# Tuning an antibody Fv against a heavy metal-associated domain

The starting design is an antibody Fv modelled against a heavy metal-associated domain-containing protein from Microbacteriaceae. All structures and binding effects described here are computed predictions, not measurements.

Target sequence: MTTWTGPVNGLTCNGCVTTVTETLIGLDGVDSVDVDLAPGKTSTVTAHGTRELSDAEVGASLSAVGAFSIAH

Starting design: VH: QVQLVQSGAEVKKPGASVKVSCKASGYTFTDYLMNWVRQAPGQGLEWMGEINPELGETYYDEKFQGRVTMTRDTSISTAYMELSRLRSDDTAVYYCARLQVQGTIKEDYWGQGTTVTVSS VL: DIQMTQSPSFLSASVGDRVTITCRASQSKIYLFAWYQQKPEKAPKRLIYKGKYLESGVPSRFSGSGSGTEFTLTISSLQPEDFATYYCQQLYGATYTFGQGTKLEIK

Predicted starting complex, target first:
């Protein structure tokens, strides 16, 4: 099931997709991540798993690994 | 409709450089990464690198690091790949390609290919 | 570095046959997995993206499956236009890697 989806700023290349994906898969209850990359713009990130995630948890996790932020 | 049109065939001597162009139309050039892939005669596909056309950022395969330069001119929606210090084993067809998967609209697009022949 | 090995390298088959092409990755770090078809003197065309989804316009006789280090492309009933070379491809980090190819010939 979808545990979180949202717009994320800061992804510019396929390497960013890997970083975001590995970071979110590292969270408890996340089984997979899908990223629709819009390089240099707002990309859509979707996590699937067994636990519902908050924007706060996702935002903190992403900001810890790079210049990534949830767009509002 | 999306189209990638590449520059014409090139014949070069070892040690020279080649610069291949790829003009994009039918989409917003700066919204998608552009890739370069080559194929030597009778061989498989070999990824060379990619460029983010909006920012100009590049990522090259290790095999080509130091010899390849990928650039673009956003005013004419054109990407370029330059390969220096050519060797005979650089003889290949060179493709530009838009390979990025985004949402549910996924089609890949390839240029027609540019044949580069390197011979003494 | 992740290496992609396809098997078989050559496959001879008849119209109507079911064929399977396998691709093995040297590591299970595969992000986006795809299958491409290439006909002589033409650019490749993607058939399958994200391991199992068909590109627009690709006939339903094509299917992709697999996970981890092993992925398969299946053609359930070969048609004359399916005789081509097939490549697997993975993306991890900024790096695309193609398999060496499988040439599918008419028997």
């Amino acid at each position: 099931m979808t545990t979180w989806t949202g717009p994320v700023n800061g992804l510019t290349c396929n390497g960013c997709v890997t970083t975001v994906t590995e970071t979110l898969i590292g969270l408890d209850g996340v089984d997979s991540v899908d990223v629709d990359l819009a390089p240099g713009k707002t990309s859509t990130v979707t996590a699937h798993g067994t636990r519902e995630l908050s924007d706060a948890e996702v935002g903190a996790s992403l900001s810890a690994v790079g210049a990534f932020s949830i767009a509002h | 409709q999306v189209q990638l049109v590449q520059s014409g065939a090139e014949v070069k001597k070892p040690g020279a450089s080649v610069k291949v162009s790829c003009k994009a139309s039918g989409y917003t050039f700066t919204d998608y990464l552009m890739n370069w892939v080559r194929q030597a005669p009778g061989q498989g596909l070999e990824w060379m690198g990619e460029i983010n056309p909006e920012l100009g950022e590049t990522y090259y395969d290790e095999k080509f690091q130091g010899r390849v330069t990928m650039t673009r001119d956003t005013s004419i929606s054109t990407a370029y790949m330059e390969l220096s210090r050519l060797r005979s084993d650089d003889t290949a067809v060179y493709y530009c390609a838009r390979l990025q998967v985004q949402g549910t609209i996924k089609e890949d697009y390839w240029g027609q290919g540019t044949t580069v022949t390197v011979s003494s | 570095d992740i290496q992609m090995t396809q098997s078989p390298s050559f496959l001879s088959a008849s119209v109507g046959d079911r064929v399977t092409i396998t691709c093995r990755a040297s590591q299970s770090k595969i992000y986006l997995f795809a299958w491409y078809q290439q006909k002589p003197e033409k650019a490749p065309k993607r058939l399958i993206y994200k391991g199992k989804y068909l590109e627009s316009g690709v006939p339903s006789r094509f299917s992709g499956s697999g996970s981890g280090t092993e992925f398969t492309l299946t053609i359930s009933s070969l048609q004359p236009e399916d005789f081509a070379t097939y490549y697997c491809q993975q993306l991890y980090g900024a790096t695309y890697t193609f398999g060496q190819g499988t040439k599918l010939e008419i028997k």

Antibody residues carry a VH or VL label and are numbered sequentially along each chain. Unlabelled residues belong to the target.

VH covers two target loops, one holding Thr12 and Cys13, the other running from Leu37 to Lys41. VL lies along the helix bearing Thr18 and Glu22, and both chains hydrogen-bond to Asn14. This design is the first running best.

## Histidine at VH 55, phenylalanine at VL 92

With histidine in place of VH Leu55 and phenylalanine in place of VL Tyr92, the modelled interface deteriorates. The leucine rests against Thr12, while the tyrosine contacts Thr18 and hydrogen-bonds to Glu22. Phenylalanine lacks tyrosine's hydroxyl, but the variant cannot be placed reliably, and neither mutation can be blamed alone.

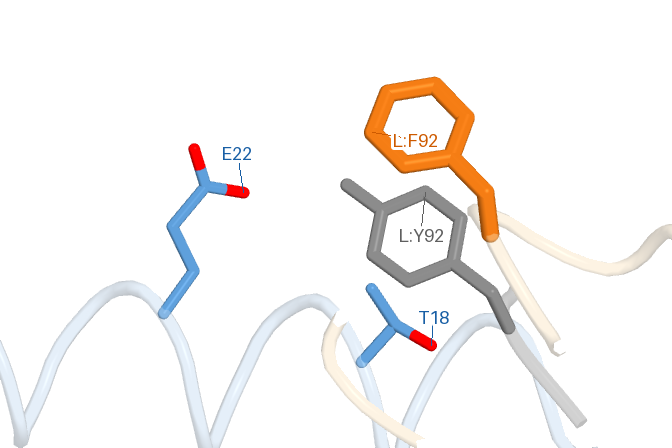
Phenylalanine replaces VL Tyr92 near Thr18 and Glu22, with the old side chain gray, the new one orange and target residues blue. These views use one predicted model apiece and draw its polar contacts as dashes; the description keeps to bonds found in a majority of the models.

## Threonine at VH 100

Threonine in place of VH Gln100 is predicted to be harmless but no help. The glutamine, in CDR-H3, bonds to the Leu37 backbone and touches Pro39, whereas threonine makes no lasting contact. Hydrogen bonds come and go elsewhere, perhaps cancelling out, and the starting design stays.

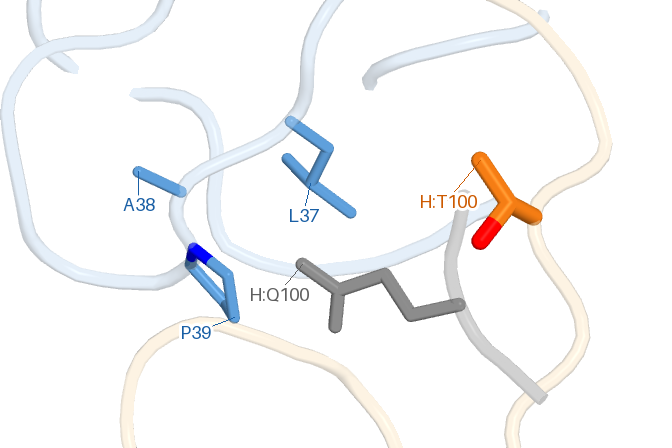
Threonine replaces VH Gln100 near Leu37, Ala38 and Pro39.

## Phenylalanine at VH 59

Phenylalanine in place of VH Tyr59 leaves the modelled interface about as good as before. Either ring lies against Cys13, suggesting that the hydroxyl matters little. The mutation is not kept.

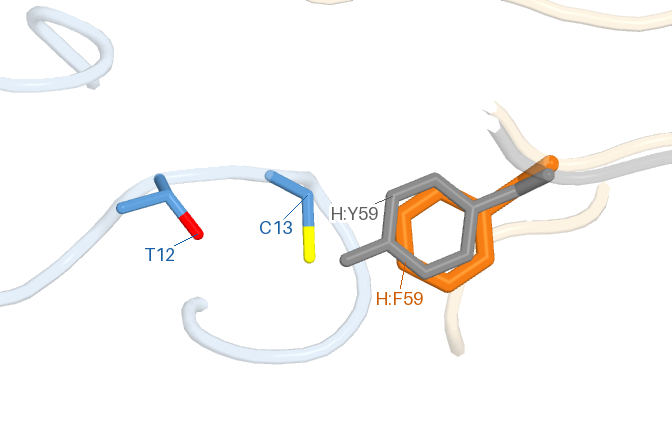
Phenylalanine replaces VH Tyr59 beside Thr12 and Cys13.

## Tryptophan at VH 33

Tryptophan in place of VH Leu33 is predicted to be very harmful. This CDR-H1 leucine nestles among Cys13, Leu37 and Pro39, bridging both target loops. The variant has no dependable pose, plausibly because the double ring is too large for that space.

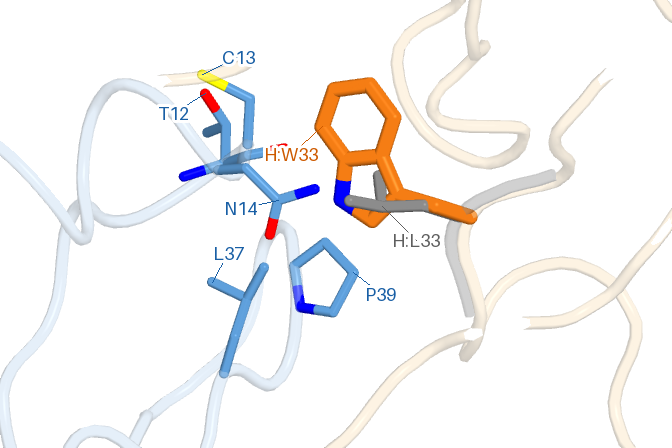
Tryptophan at VH 33 is overlaid on the earlier design's pose, near Cys13, Leu37 and Pro39.

## Threonine at VH 52

With threonine in place of VH Asn52, the modelled interface improves. Threonine preserves the hydrogen bond to the Thr12 backbone and adds contact with Pro39, which VH Gln100 gives up. Nearby in CDR-H2, VH Glu54 settles against Lys41 and VH Leu55 against Gly40. A compact side chain with both a hydroxyl and a methyl may let this loop fit more closely. The variant becomes the running best.

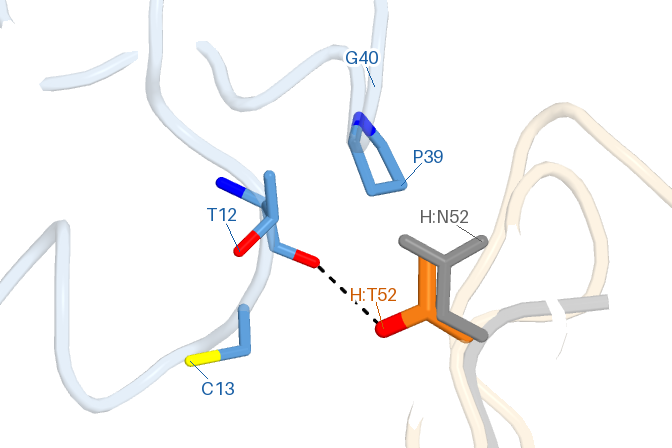
Threonine replaces VH Asn52 among Thr12, Cys13, Pro39 and Gly40.

## Lysine at VH 104, serine at VL 94

Lysine in place of VH Thr104, together with serine in place of VL Ala94, is predicted to be helpful. The alanine only grazes Asn14 and Gly15, but serine hydrogen-bonds to the Gly15 backbone. The threonine brushes Asp36, and lysine finds no regular partner. Serine's bond is a tempting explanation, although neither mutation is tested alone. Both are carried forward.

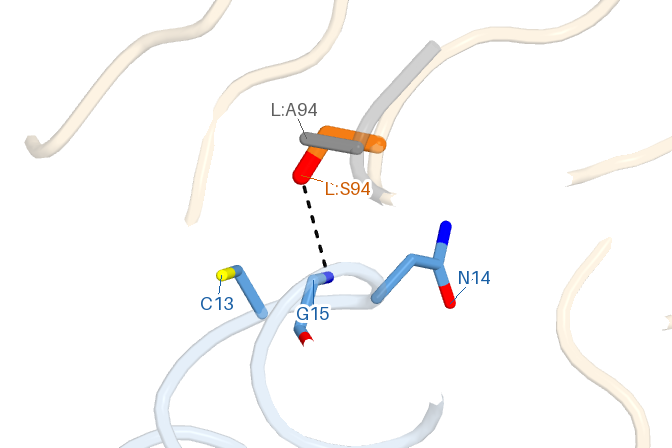
Serine replaces VL Ala94 beside Cys13, Asn14 and Gly15.

## Arginine at VH 33

Arginine in place of VH Leu33 makes the modelled interface deteriorate sharply. As with tryptophan, no trustworthy pose emerges. The largely nonpolar patch formed by Cys13, Leu37 and Pro39 probably suits leucine better than a long, charged side chain.

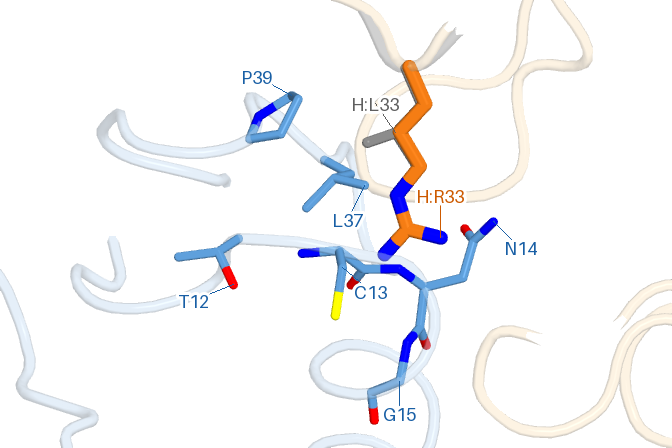
Arginine at VH 33 is overlaid on the earlier design's pose, near Cys13, Asn14, Leu37 and Pro39.

## Valine at VL 93

Valine in place of VL Gly93 is predicted to be harmful. Its backbone still bonds to Thr18, but neighboring VL Tyr92 loses its hold on both Thr18 and Glu22. Glycine may give CDR-L3 the room or flexibility to position that tyrosine.

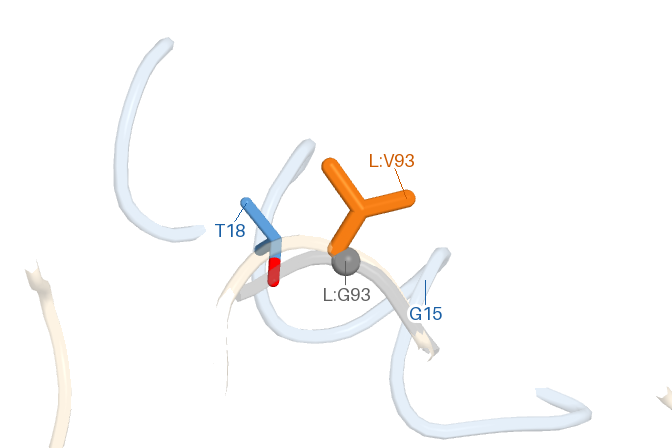
Valine replaces VL Gly93 near Gly15 and Thr18.

## Glutamine at VH 52

With glutamine in place of VH Thr52, the modelled interface deteriorates badly. Glutamine touches Pro39 but misses the Thr12 backbone. VH Glu54 loses its packing against Gly40 and Lys41, and a hydrogen bond that the running best now has between VH Thr30 and Lys41 disappears. The longer side chain may push these loops apart.

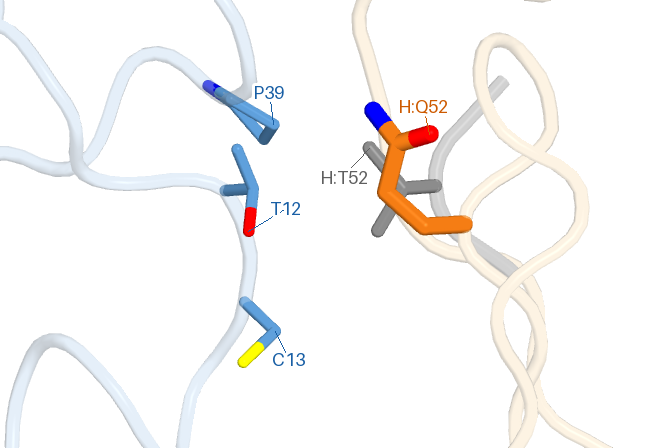
Glutamine replaces VH Thr52 near Thr12, Cys13 and Pro39.

## Glutamate at VH 31, leucine at VH 32

Glutamate in place of VH Asp31 and leucine in place of VH Tyr32 are jointly predicted to be harmful. Despite keeping the charge, glutamate loses aspartate's salt bridge to Lys41 and merely skims Leu37 and Pro39. Leucine gives up tyrosine's faint contact with Pro39, and VH Thr30 also releases Lys41. A looser hold on that lysine may be the cause, though the two mutations' effects cannot be separated.

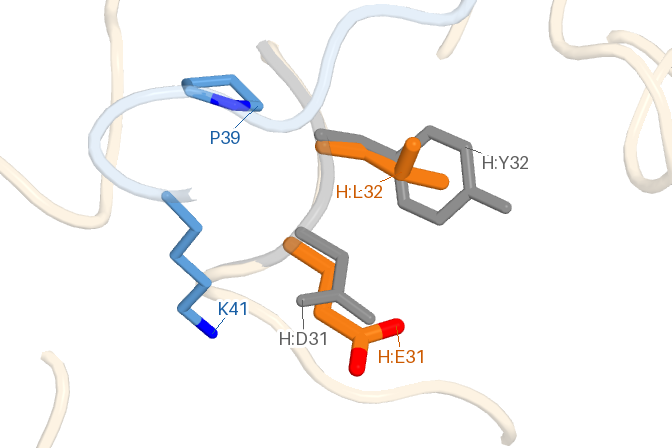
Glutamate and leucine replace VH Asp31 and VH Tyr32 near Pro39 and Lys41.

## Asparagine at VH 52, isoleucine at VH 100

With asparagine in place of VH Thr52 and isoleucine in place of VH Gln100, the modelled interface deteriorates. Asparagine keeps both the Thr12 bond and the Pro39 contact, although VH Glu54 leaves Gly40. Isoleucine loses glutamine's contacts with Leu37. Undoing the earlier threonine mutation may contribute, but the contacts do not settle it.

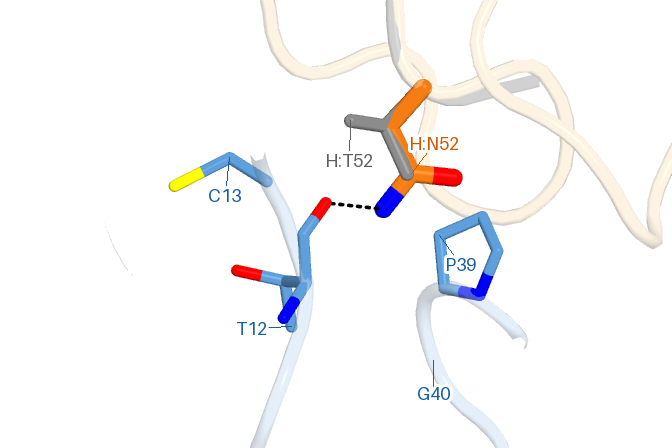
Asparagine replaces VH Thr52 among Thr12, Cys13, Pro39 and Gly40.

## Valine at VH 100

Valine in place of VH Gln100 is predicted to be helpful. It too abandons Leu37 and has no persistent target contact. Further along CDR-H3, however, VH Gln102 shifts its packing from Asp36 to Asp34, and the backbones of VH Gly103 and VH Lys104 bond to Asp34 and Asp36 respectively.

The benefit seems to come from loop shape. Similarly shaped threonine brings no gain in the starting design, so valine's nonpolar character or the intervening mutations may matter. This variant becomes the running best.

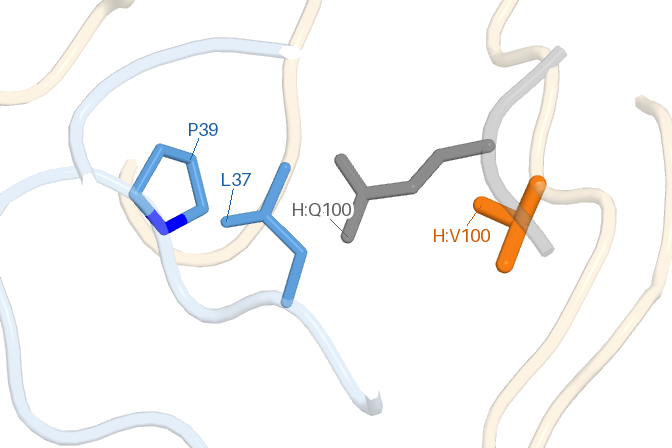
Valine replaces VH Gln100 near Leu37 and Pro39.

## Alanine at VH 30

Alanine in place of VH Thr30 is predicted to be severely harmful. Alanine has no hydroxyl, and the hydrogen bond to Lys41 vanishes. VH Glu54 also comes away from Gly40 and Lys41, and VH Gln102 loses a bond to the Val35 backbone. A few contacts form elsewhere, but the threonine appears to steady more than its own partner.

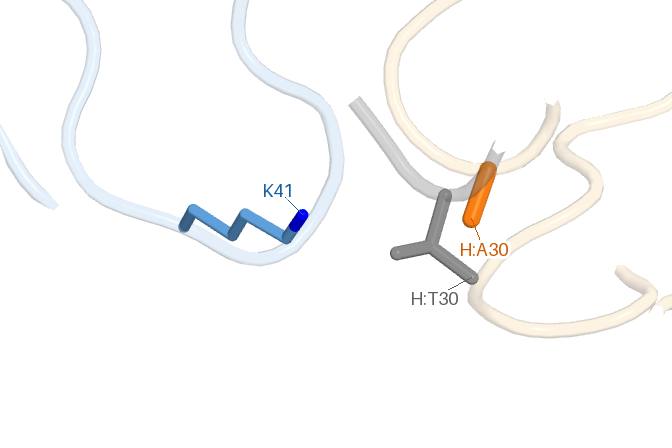
Alanine replaces VH Thr30 beside Lys41.

## Asparagine at VH 52, histidine at VL 92

Asparagine in place of VH Thr52, paired with histidine in place of VL Tyr92, makes the modelled interface deteriorate greatly. Asparagine keeps the Thr12 bond but loses Pro39, while histidine retains none of tyrosine's contacts with Thr18 and Glu22. Other VL residues gain contacts on the helix, apparently without compensating. Either mutation could contribute.

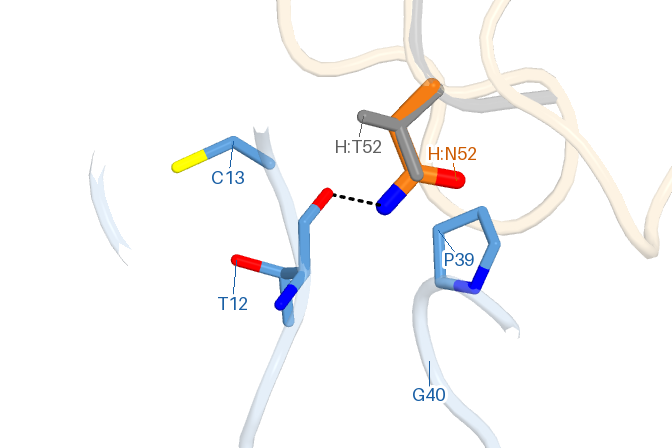
Asparagine replaces VH Thr52 near Thr12, Cys13, Pro39 and Gly40.

## Arginine at VH 32, histidine at VL 91

Arginine in place of VH Tyr32 and histidine in place of VL Leu91 are together predicted to be very harmful. Where tyrosine only brushes Pro39, arginine forms a salt bridge with Asp36 and bonds to the Leu37 backbone. Histidine touches Asn14, as leucine does. Yet CDR-H3 loses its hydrogen bonds to Asp34, Val35 and Asp36. Arginine may be competing with that loop, although histidine's part is unknown.

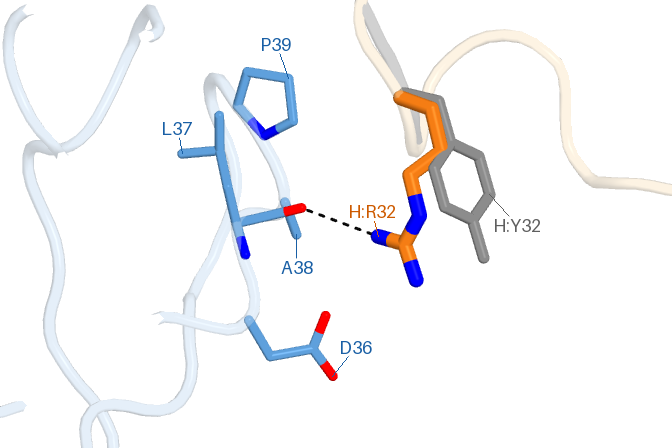
Arginine replaces VH Tyr32 near Asp36, Leu37, Ala38 and Pro39.

## The final design

The best design overall carries VH Thr52, VH Val100, VH Lys104 and VL Ser94. Its interface is confidently modelled and predicted to be far better than the starting one.

Final design: VH: QVQLVQSGAEVKKPGASVKVSCKASGYTFTDYLMNWVRQAPGQGLEWMGEITPELGETYYDEKFQGRVTMTRDTSISTAYMELSRLRSDDTAVYYCARLVVQGKIKEDYWGQGTTVTVSS VL: DIQMTQSPSFLSASVGDRVTITCRASQSKIYLFAWYQQKPEKAPKRLIYKGKYLESGVPSRFSGSGSGTEFTLTISSLQPEDFATYYCQQLYGSTYTFGQGTKLEIK

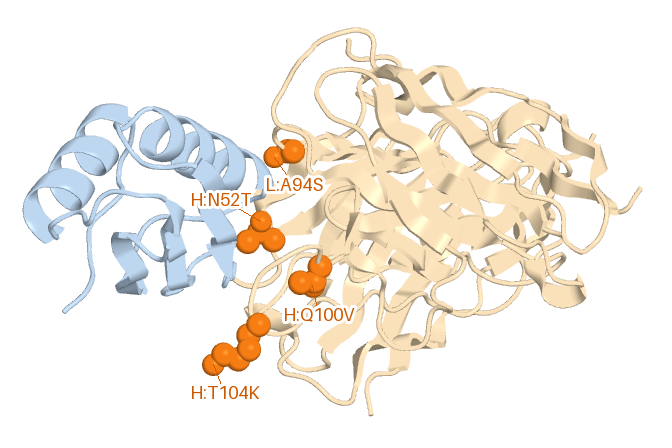
The final complex shows the target in pale blue, the binder in pale orange and the mutated side chains as orange spheres.

## What this target wants from a binder

At the target's two loops, the predictions favor a medium-sized nonpolar leucine at VH 33 and a compact, hydrogen-bonding threonine at VH 52. Lys41 is best served by a hydroxyl at VH 30 and a short acid at VH 31. Valine at VH 100 appears to help indirectly, by letting CDR-H3 hydrogen-bond along the strand from Asp34 to Asp36.

On the helix, the predictions favor VL Tyr92 against Thr18 and Glu22, glycine beside it, and VL Ser94 reaching Gly15, although the evidence for the tyrosine and serine comes from paired mutations. VH Glu50 and VL Tyr96 bond to Asn14, and VL Lys50 pairs with Asp34, but these positions are untested.

The predictions argue against bulk or charge at VH 33, a long side chain at VH 52, losing the hydroxyl at VH 30 and branching at VL 93. They also suggest checking the neighbors of every mutation, since a contact kept or gained locally can come with losses elsewhere.